# Reading an Acidic Helical Surface: A Nanobody Against a Four-Helix Bundle

Our target was a four-helix bundle protein from Flavobacteriaceae, and our binder was a nanobody. Both are numbered sequentially along the chains shown here.

The target sequence: MIQKGFENLIAWQKARAVNKMTYELGQTSTSKRETVLEKQLRRTAVSISSNIAEGCGRRSKKEFIRFSDIAKGSCNELKSQLYLAVDVNHITQEEFEETFALTDEVSKAIFGLMKHLGKTK

The starting nanobody: EVQLVESGGGLVQPGGSLRLSCAASGFTSRHGLMSWVRQAPGKGLEWVSYIFLRYDIKNYADSVKGRFTISRDNSKNTLYLQMNSLRAEDTASYYCARGAGFFGSPWVWGQGTLVTVSS

Structure prediction before any mutation:
């Protein structure tokens, strides 16, 4: 596939949705100041989309796979942080389930991308 | 108040098709995570499919992938499950739910509609 922009990657599009969700998390809290946990969730979510975009911009499939793998690791990191967030009531159960499920969709899309890249020489 | 009402269940022969409907009230169906969950007689809950309404992102359990299709009609605030190539093991009560149910029961769900697949 000839790909000029990361915007066409399904994995990136889904990661973008996760980014939007992490900024929506905790909007029912009494504080408008971003908590340490919210900051961490957002940073991790940005890492997912950023690594997909960076890998897409590299010249080799090996580098693209490498950055995609880092992005997949960030998906697991975000999932772990979401458990903490719901356990301490920083986010609601609905927020947790929605964001977790979408993060899992991103992880699956990244895996599919990596498998595609490994098949096309 | 959130209410979910399922319909469209019934008796069907193997290989047949059914379309389940879930009428939602008390919230907009433009945002959030909606799912279909089923419970076969004497069994636990099994996640079937979910959809992220805002992003139209869908996923399916491996057991139904390629045979079932989740969809929605925002103008009717209704979620659908099109079930094709039905098998005996698809016999279950089907529940529409808000939330995915990955970590326990969905936090809002309806009364269910029974699907029986039998020759």
């Amino acid at each position: 596939m000839i790909q000029k922009g990361f915007e066409n990657l399904i994995a990136w599009q889904k990661a973008r949705a996760v980014n939007k969700m992490t900024y929506e998390l905790g909007q029912t809290s009494t504080s408008k100041r971003e908590t340490v946990l919210e900051k961490q969730l957002r940073r991790t979510a940005v890492s997912i989309s950023s690594n997909i975009a960076e890998g897409c911009g590299r010249r080799s499939k090996k580098e693209f796979i490498r950055f995609s793998d880092i992005a997949k690791g960030s998906c697991n990191e975000l999932k772990s942080q979401l458990y903490l967030a719901v356990d301490v009531n920083h986010i609601t159960q609905e927020e947790f389930e929605e964001t977790f499920a979408l993060t899992d969709e991103v992880s699956k899309a990244i895996f599919g991308l990596m498998k595609h890249l490994g098949k096309t020489k | 108040e959130v209410q979910l009402v399922e319909s469209g269940g019934g008796l069907v022969q193997p290989g047949g098709s059914l379309r389940l409907s879930c009428a939602a009230s008390g919230f907009t169906s433009r945002h959030g995570l909606m799912s279909w969950v089923r419970q076969a007689p004497g069994k636990g809950l099994e996640w079937v499919s979910y959809i992220f309404l805002r992003y139209d992102i869908k996923n399916y359990a491996d057991s139904v992938k390629g045979r079932f299709t989740i969809s929605r009609d925002n103008s009717k605030n209704t979620l659908y499950l099109q079930m094709n190539s039905l098998r005996a093991e698809d016999t279950a009560s089907y529940y529409c739910a808000r939330g995915a149910g990955f970590f326990g029961s969905p936090w809002v769900w309806g009364q269910g509609t029974l699907v029986t697949v039998s020759s």

The site lay on helices. Glu24, Glu94, Glu95, Glu97, Glu98, Asp104 and Glu105 made it strongly acidic, while Ala17, Met21, Tyr83, Phe96, Phe100, Ala101 and Leu102 offered nonpolar surface between the charges. Every structure and every binding outcome in this talk was computed, not measured, and would need testing at the bench. Each variant was compared with the baseline, meaning the best design so far, which at first was the starting nanobody.

## Tyr50 and the CDR3 glycines

We began in CDR2 with Tyr50 to Leu. This variant was a poorer predicted binder, so the baseline stayed. Tyr50 had hydrogen-bonded to target Glu105 and rested against it; with Leu50, the model gave no placement we could trust. Leucine has no hydroxyl, so losing that hydrogen bond probably hurt.

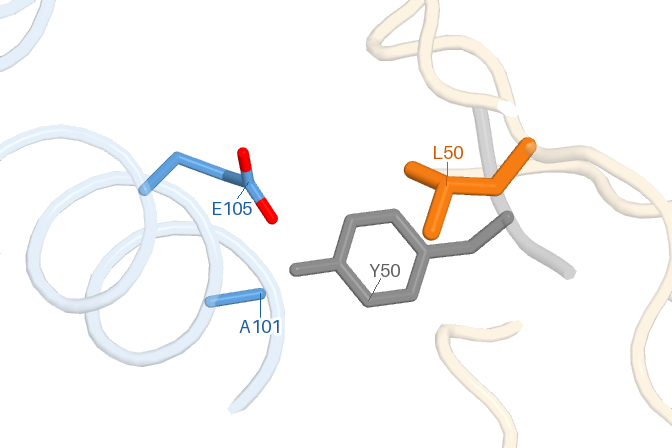
Tyr50 to Leu in close-up, with the old side chain gray, the new one orange, and target residues Ala101 and Glu105 blue. The close-ups each come from a single predicted structure, whose polar contacts are dashed; the text goes by what most predictions agree on, which may be fewer bonds.

Next came CDR3, and Gly99 to Ser. The result was a much poorer predicted binder, and it was not kept. Gly99 had only skimmed target Glu97, and the serine variant had no reliable pose to compare. Glycine has no side chain, so even a small addition may have been too bulky here.

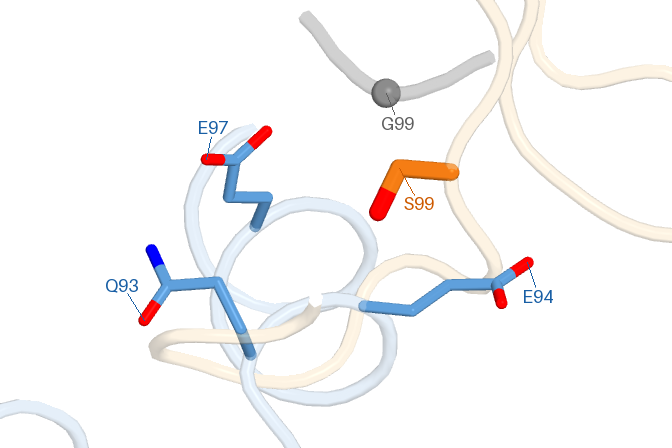
Gly99 to Ser, laid onto the earlier design's pose, with target residues Gln93, Glu94 and Glu97.

Two positions along, the swap was Gly101 to Phe. As a predicted binder it was neither better nor poorer, and the baseline did not change. Gly101 had lightly approached Glu97; Phe101 held no steady contact with the target, though neighbouring Phe102 now met target Phe100. A large ring that finds no partner would be expected to add little.

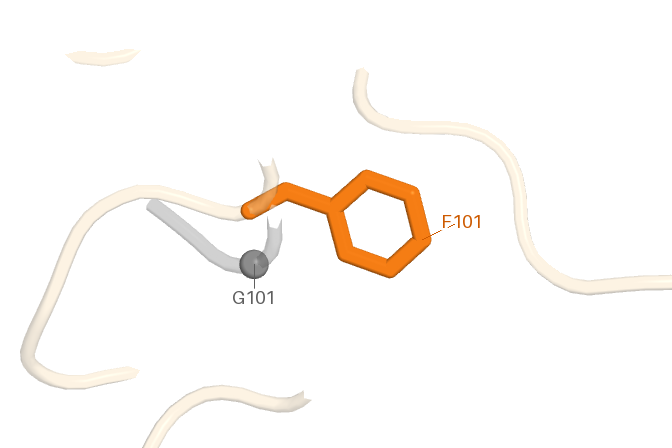
Gly101 to Phe, with the old binder laid onto the new pose; no target residue is close enough to be drawn.

Back at the first glycine, we had Gly99 to His. This too was a much poorer predicted binder, and it was dropped. Again the interface could not be modelled with confidence. Histidine is bulkier than serine, so the result fits the idea that this spot has little room for any side chain.

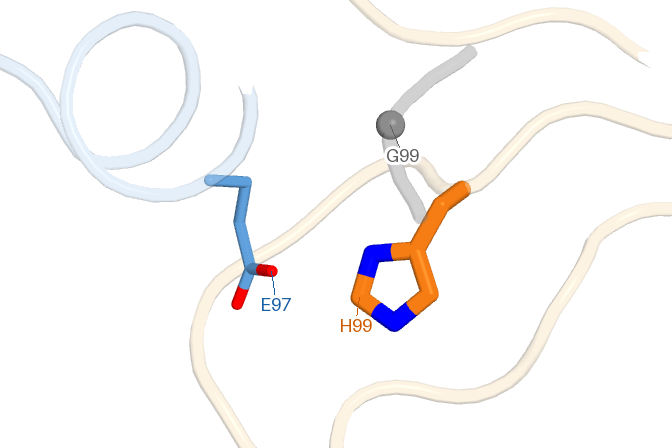
Gly99 to His, with target residue Glu97.

## Where CDR1 meets CDR2

The next variant carried two swaps, Leu33 to Ile in CDR1 and Tyr55 to Arg in CDR2. It came out level with the baseline as a predicted binder, so nothing was carried forward. Leu33 had just grazed Ala101, while Ile33 lay against Glu97 and Glu98. Tyr55 had covered Ala17 and Met21; Arg55 instead formed a salt bridge with Glu24. Elsewhere, Tyr50 gained Ala101 and Phe52 lost Leu102. The new charge pairing may have paid for the lost nonpolar contact, but the two swaps cannot be separated.

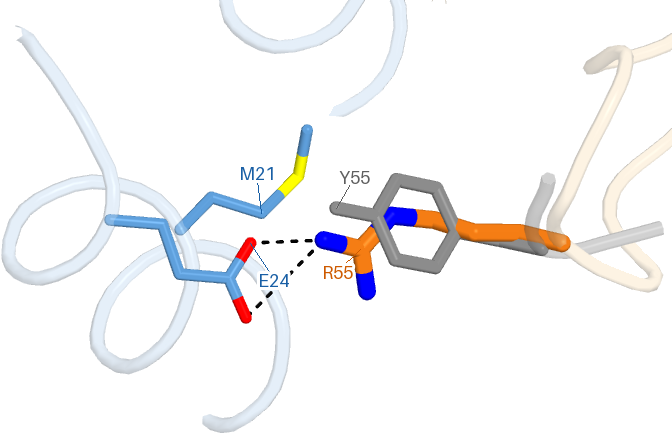
Tyr55 to Arg, with the old binder laid onto the new pose and target residues Met21 and Glu24.

In CDR1 we then had His31 to Phe. This variant was a better predicted binder, and it became the new baseline. His31 had made no steady contact, whereas Phe31 settled against Glu94, Glu95 and Glu98. Arg54 added a salt bridge with Glu98, Leu33 reached Ala101 and Phe102 reached Phe100, while Arg98 lost its salt bridge with Glu94. A likely reason is that the phenyl ring could pack along the carbon portions of those glutamate side chains.

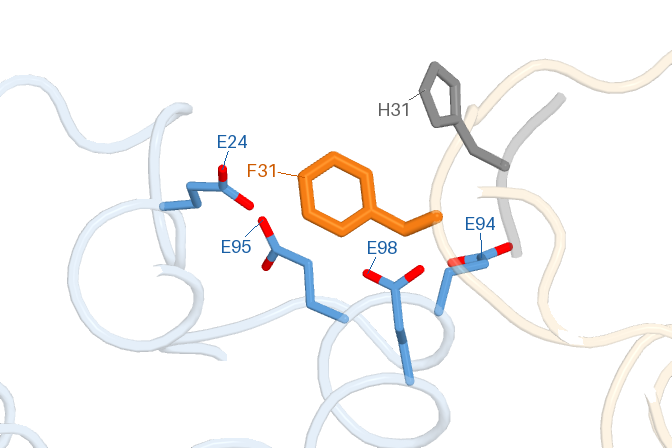
His31 to Phe, with the old binder laid onto the new pose and target residues Glu24, Glu94, Glu95 and Glu98.

## Arg54 among the glutamates

Another double swap followed: Arg54 to Trp and Phe103 to Ala. It was a much poorer predicted binder, and the Phe31 baseline stood. In that baseline, Arg54 bridged Glu24 and Glu98, and Phe103 sat on Phe96. The variant's pose was too uncertain to read. Tryptophan carries no positive charge and alanine has no ring, so either loss could have contributed.

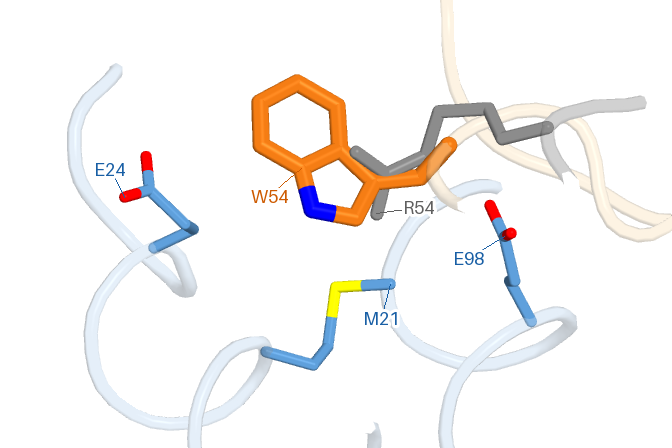
Arg54 to Trp, with target residues Met21, Glu24 and Glu98.

Arg54 to His tested the position alone. Much poorer, once more, was the verdict on it as a predicted binder, and the swap was discarded. No dependable pose showed what His54 did. Histidine is shorter than arginine and mostly uncharged at neutral pH, so it probably could not replace the two salt bridges.

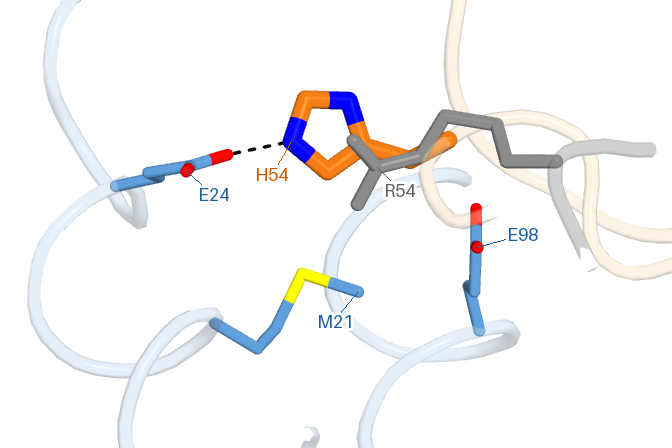
Arg54 to His, with target residues Met21, Glu24 and Glu98.

Then Phe31 to Glu arrived together with Arg54 to Tyr. The pair made a much poorer predicted binder, leaving the baseline as it was. Phe31's contacts with three glutamates and Arg54's two salt bridges were both at stake, and the new pose was unreliable. The variant added a negative charge to an acidic site and removed a positive one, so repulsion is a reasonable suspect, though the shares stay unknown.

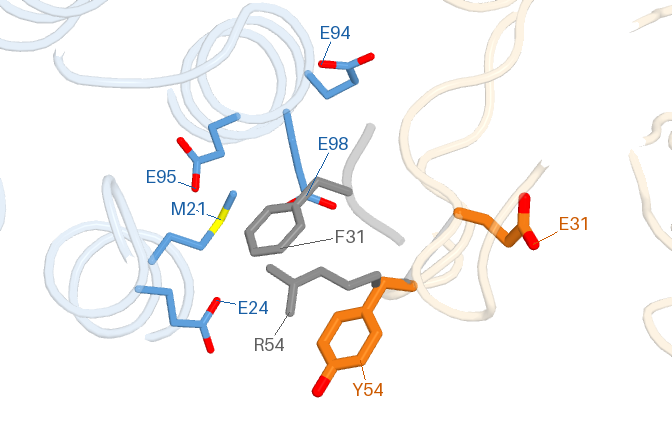
Phe31 to Glu and Arg54 to Tyr, laid onto the earlier design's pose, with target residues Met21, Glu24, Glu94, Glu95 and Glu98.

## Ser29, Tyr55 and Trp107

In CDR1, the swap was Ser29 to Leu. It gave a much poorer predicted binder and went no further. Ser29 had touched Glu94; Leu29 came without a trustworthy pose. Leucine lacks serine's polar hydroxyl, which may have suited the acidic neighbour.

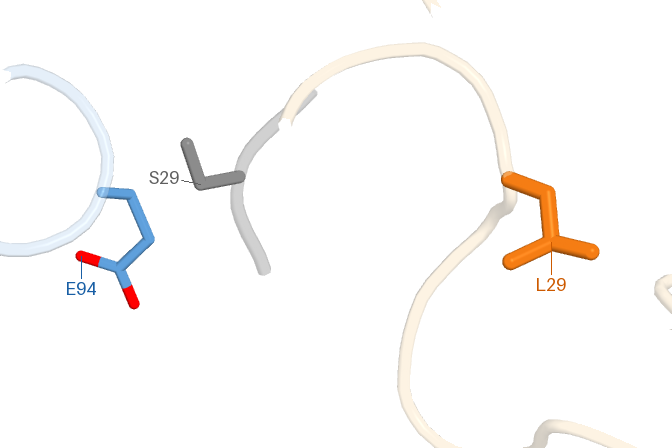
Ser29 to Leu, laid onto the earlier design's pose, with target residue Glu94.

Over in CDR2, we had Tyr55 to Val. This was a poorer predicted binder, and Tyr55 stayed. Tyr55 had packed against Met21; Val55 met Ala17 and Lys20 as the whole pose shifted. Leu33 lost Ala101, Arg54 lost its bridge to Glu98, and Ile57 lost Glu105. Valine is smaller and has no aromatic ring, so it may have anchored the loop less well.

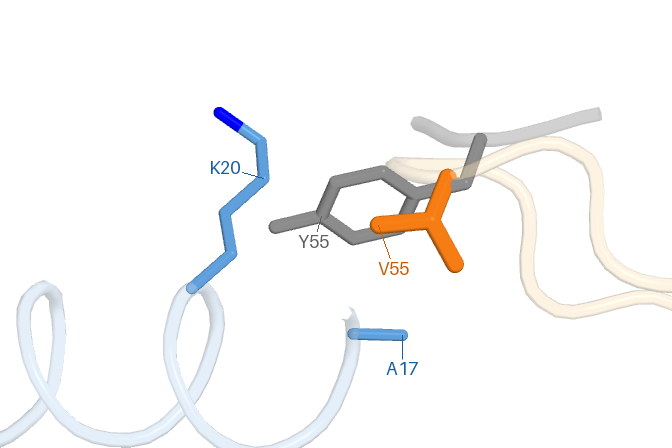
Tyr55 to Val, with the old binder laid onto the new pose and target residues Ala17 and Lys20.

At the far end of CDR3 came Trp107 to Pro. Little separated it from the baseline as a predicted binder, so we moved on without it. Trp107 had leaned on Gln93, and Pro107 had no steady contact. In this setting, that one contact seemed to count for little.

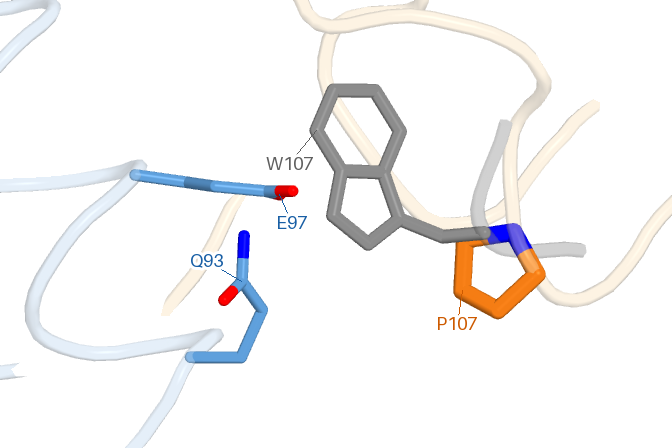
Trp107 to Pro, with target residues Gln93 and Glu97.

Ser29 to Ala revisited CDR1. Here again was a poorer predicted binder, and serine was retained. Ala29 lost the contact with Glu94. Tyr55 gained Ala17 and Arg98 regained its bridge to Glu94, but Leu33 lost Ala101, Arg54 lost Glu98 and Ile57 lost Glu105. Alanine is small, so bulk cannot be the problem here; the missing hydroxyl, shared with leucine, is the simpler guess.

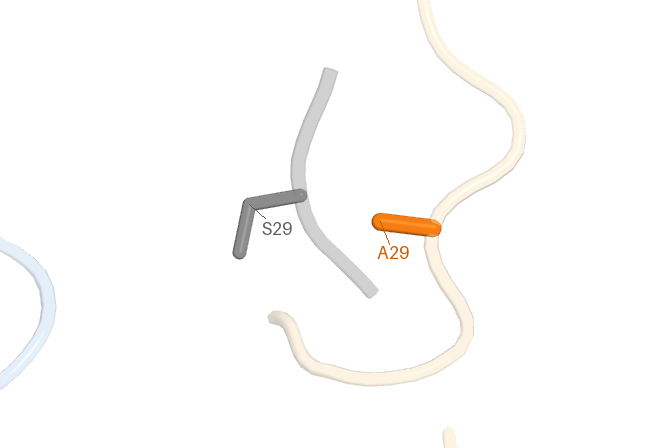
Ser29 to Ala, with the old binder laid onto the new pose; no target residue is close enough to be drawn.

## Position 103 and its surroundings

Phe103 to Tyr changed the middle of CDR3. It was a better predicted binder and became the baseline. Phe103 had touched only Phe96. Tyr103 packed against Tyr83, Val86, Gln93 and Phe96, hydrogen-bonded to Asp87, and used its backbone to bond with Gln93 and Glu97. The backbones of Gly101 and Phe102 also bonded to Glu97, and Arg98 bridged Glu94. Tyrosine keeps the ring and adds a hydroxyl, which plausibly made the Asp87 bond possible.

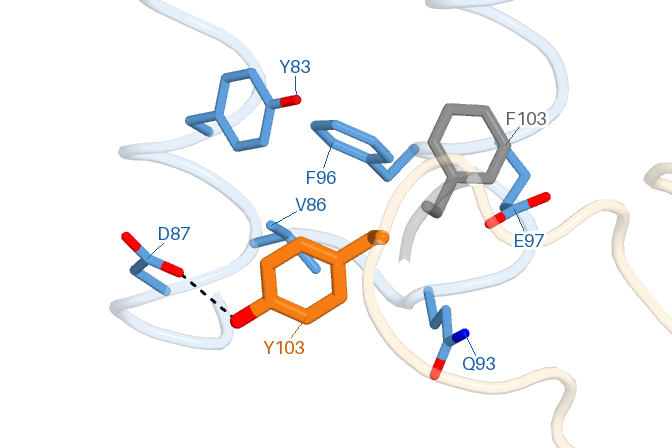
Phe103 to Tyr, with the old binder laid onto the new pose and target residues Tyr83, Val86, Asp87, Gln93, Phe96 and Glu97.

On that baseline, Tyr55 to Ala came next. A poorer predicted binder resulted, and it was set aside. Tyr55's contact with Met21 gave way to Ala55 touching Leu102, plus a backbone hydrogen bond to Glu98. Ser29 gained Glu94, and Phe31 gained Met21 and Glu24. Against that, Arg54 lost Glu98, and Gly101 and Phe102 lost their backbone bonds to Glu97. As with valine, the missing aromatic ring is a likely cost.

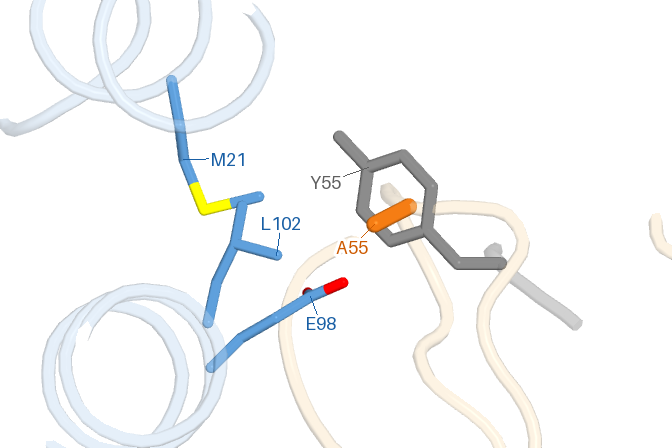
Tyr55 to Ala, with target residues Met21, Glu98 and Leu102.

Trp107 to Ile returned us to the end of CDR3. It proved a much poorer predicted binder and was rejected. Trp107 now hydrogen-bonded to Gln93 as well as packing on it, and Ile107 did neither. Leu33 lost Glu97 and Ala101, and Ile57 exchanged Glu105 for Leu102, while Tyr50 packed on Glu105 and Tyr55 bonded to Glu24. Isoleucine's side chain cannot hydrogen-bond, but neither can proline's, and proline had held level on the earlier baseline. The contacts do not fully explain so large a drop.

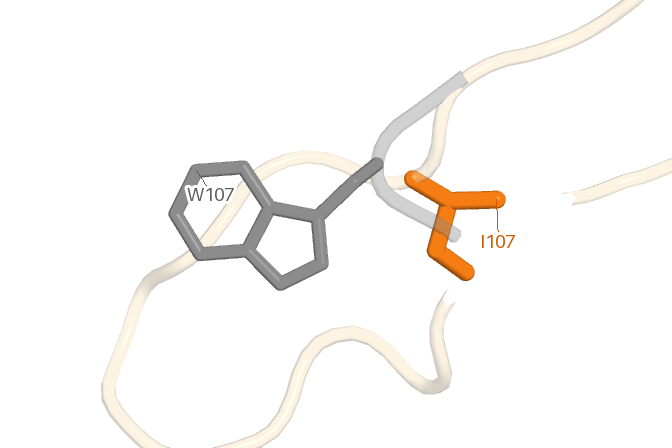
Trp107 to Ile, with the old binder laid onto the new pose; no target residue is close enough to be drawn.

Two swaps then came together: Ile57 to Tyr in CDR2 and Tyr103 to Gly in CDR3. The combination was a better predicted binder and replaced the baseline. Ile57 had touched Glu105; Tyr57 packed on Ala17 and Leu102. Gly103 gave up nearly all of Tyr103's contacts, staying only loosely near Tyr83, Phe96 and Phe100. Ser29 gained Glu94, Tyr50 packed on Glu105 and Phe102 met Asp104, while Asn59 lost its hydrogen bond to Glu105 and Arg98 its bridge to Glu94. The larger ring at 57 may have helped cover nonpolar surface, but we cannot say which swap deserved the credit.

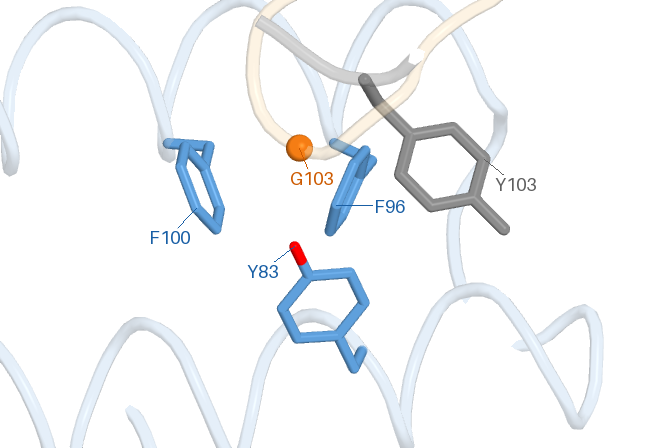
Tyr103 to Gly, with the old binder laid onto the new pose and target residues Tyr83, Phe96 and Phe100.

## The design we ended with

That double variant was the best overall, and a far better predicted binder than the starting nanobody. It differed from the start by Phe31, Tyr57 and Gly103.

The finished sequence: EVQLVESGGGLVQPGGSLRLSCAASGFTSRFGLMSWVRQAPGKGLEWVSYIFLRYDYKNYADSVKGRFTISRDNSKNTLYLQMNSLRAEDTASYYCARGAGFGGSPWVWGQGTLVTVSS

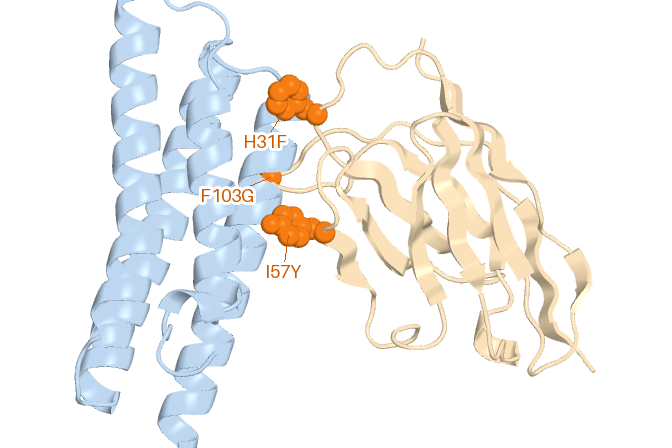
The whole final complex, target pale blue and binder pale orange, with the side chains that differ from the start as orange spheres.

## What this target wants from a binder

The predictions favored a positive charge at 54, where Arg54 bridged target Glu24 and Glu98. Histidine alone was much poorer, and so were both pairs that replaced this arginine. Nearby, they favored an aromatic at 31, resting on Glu94, Glu95 and Glu98; a glutamate there is best avoided, though it was tried only alongside the loss of Arg54.

Tyrosine suited 50, beside Glu105, and 55, beside Met21, Glu24 and Glu98. Smaller nonpolar side chains at 55 were poorer, while arginine, paired with Ile33, held level. Serine suited 29, next to Glu94, better than alanine or leucine did. Position 99 should stay glycine, whereas 101 tolerated phenylalanine without gain.

Some positions remain open. Tyr57 sat well on Ala17 and Leu102, but arrived with Gly103. Tyrosine beat phenylalanine at 103, yet glycine was part of the best design. At 107, proline was neutral and isoleucine much poorer, on different baselines, so keeping tryptophan is the cautious choice.

Overall, the predictions favored answering the acidic rim with arginine and well-placed hydroxyls, covering the nonpolar patches with aromatic rings, and leaving tight glycine positions bare.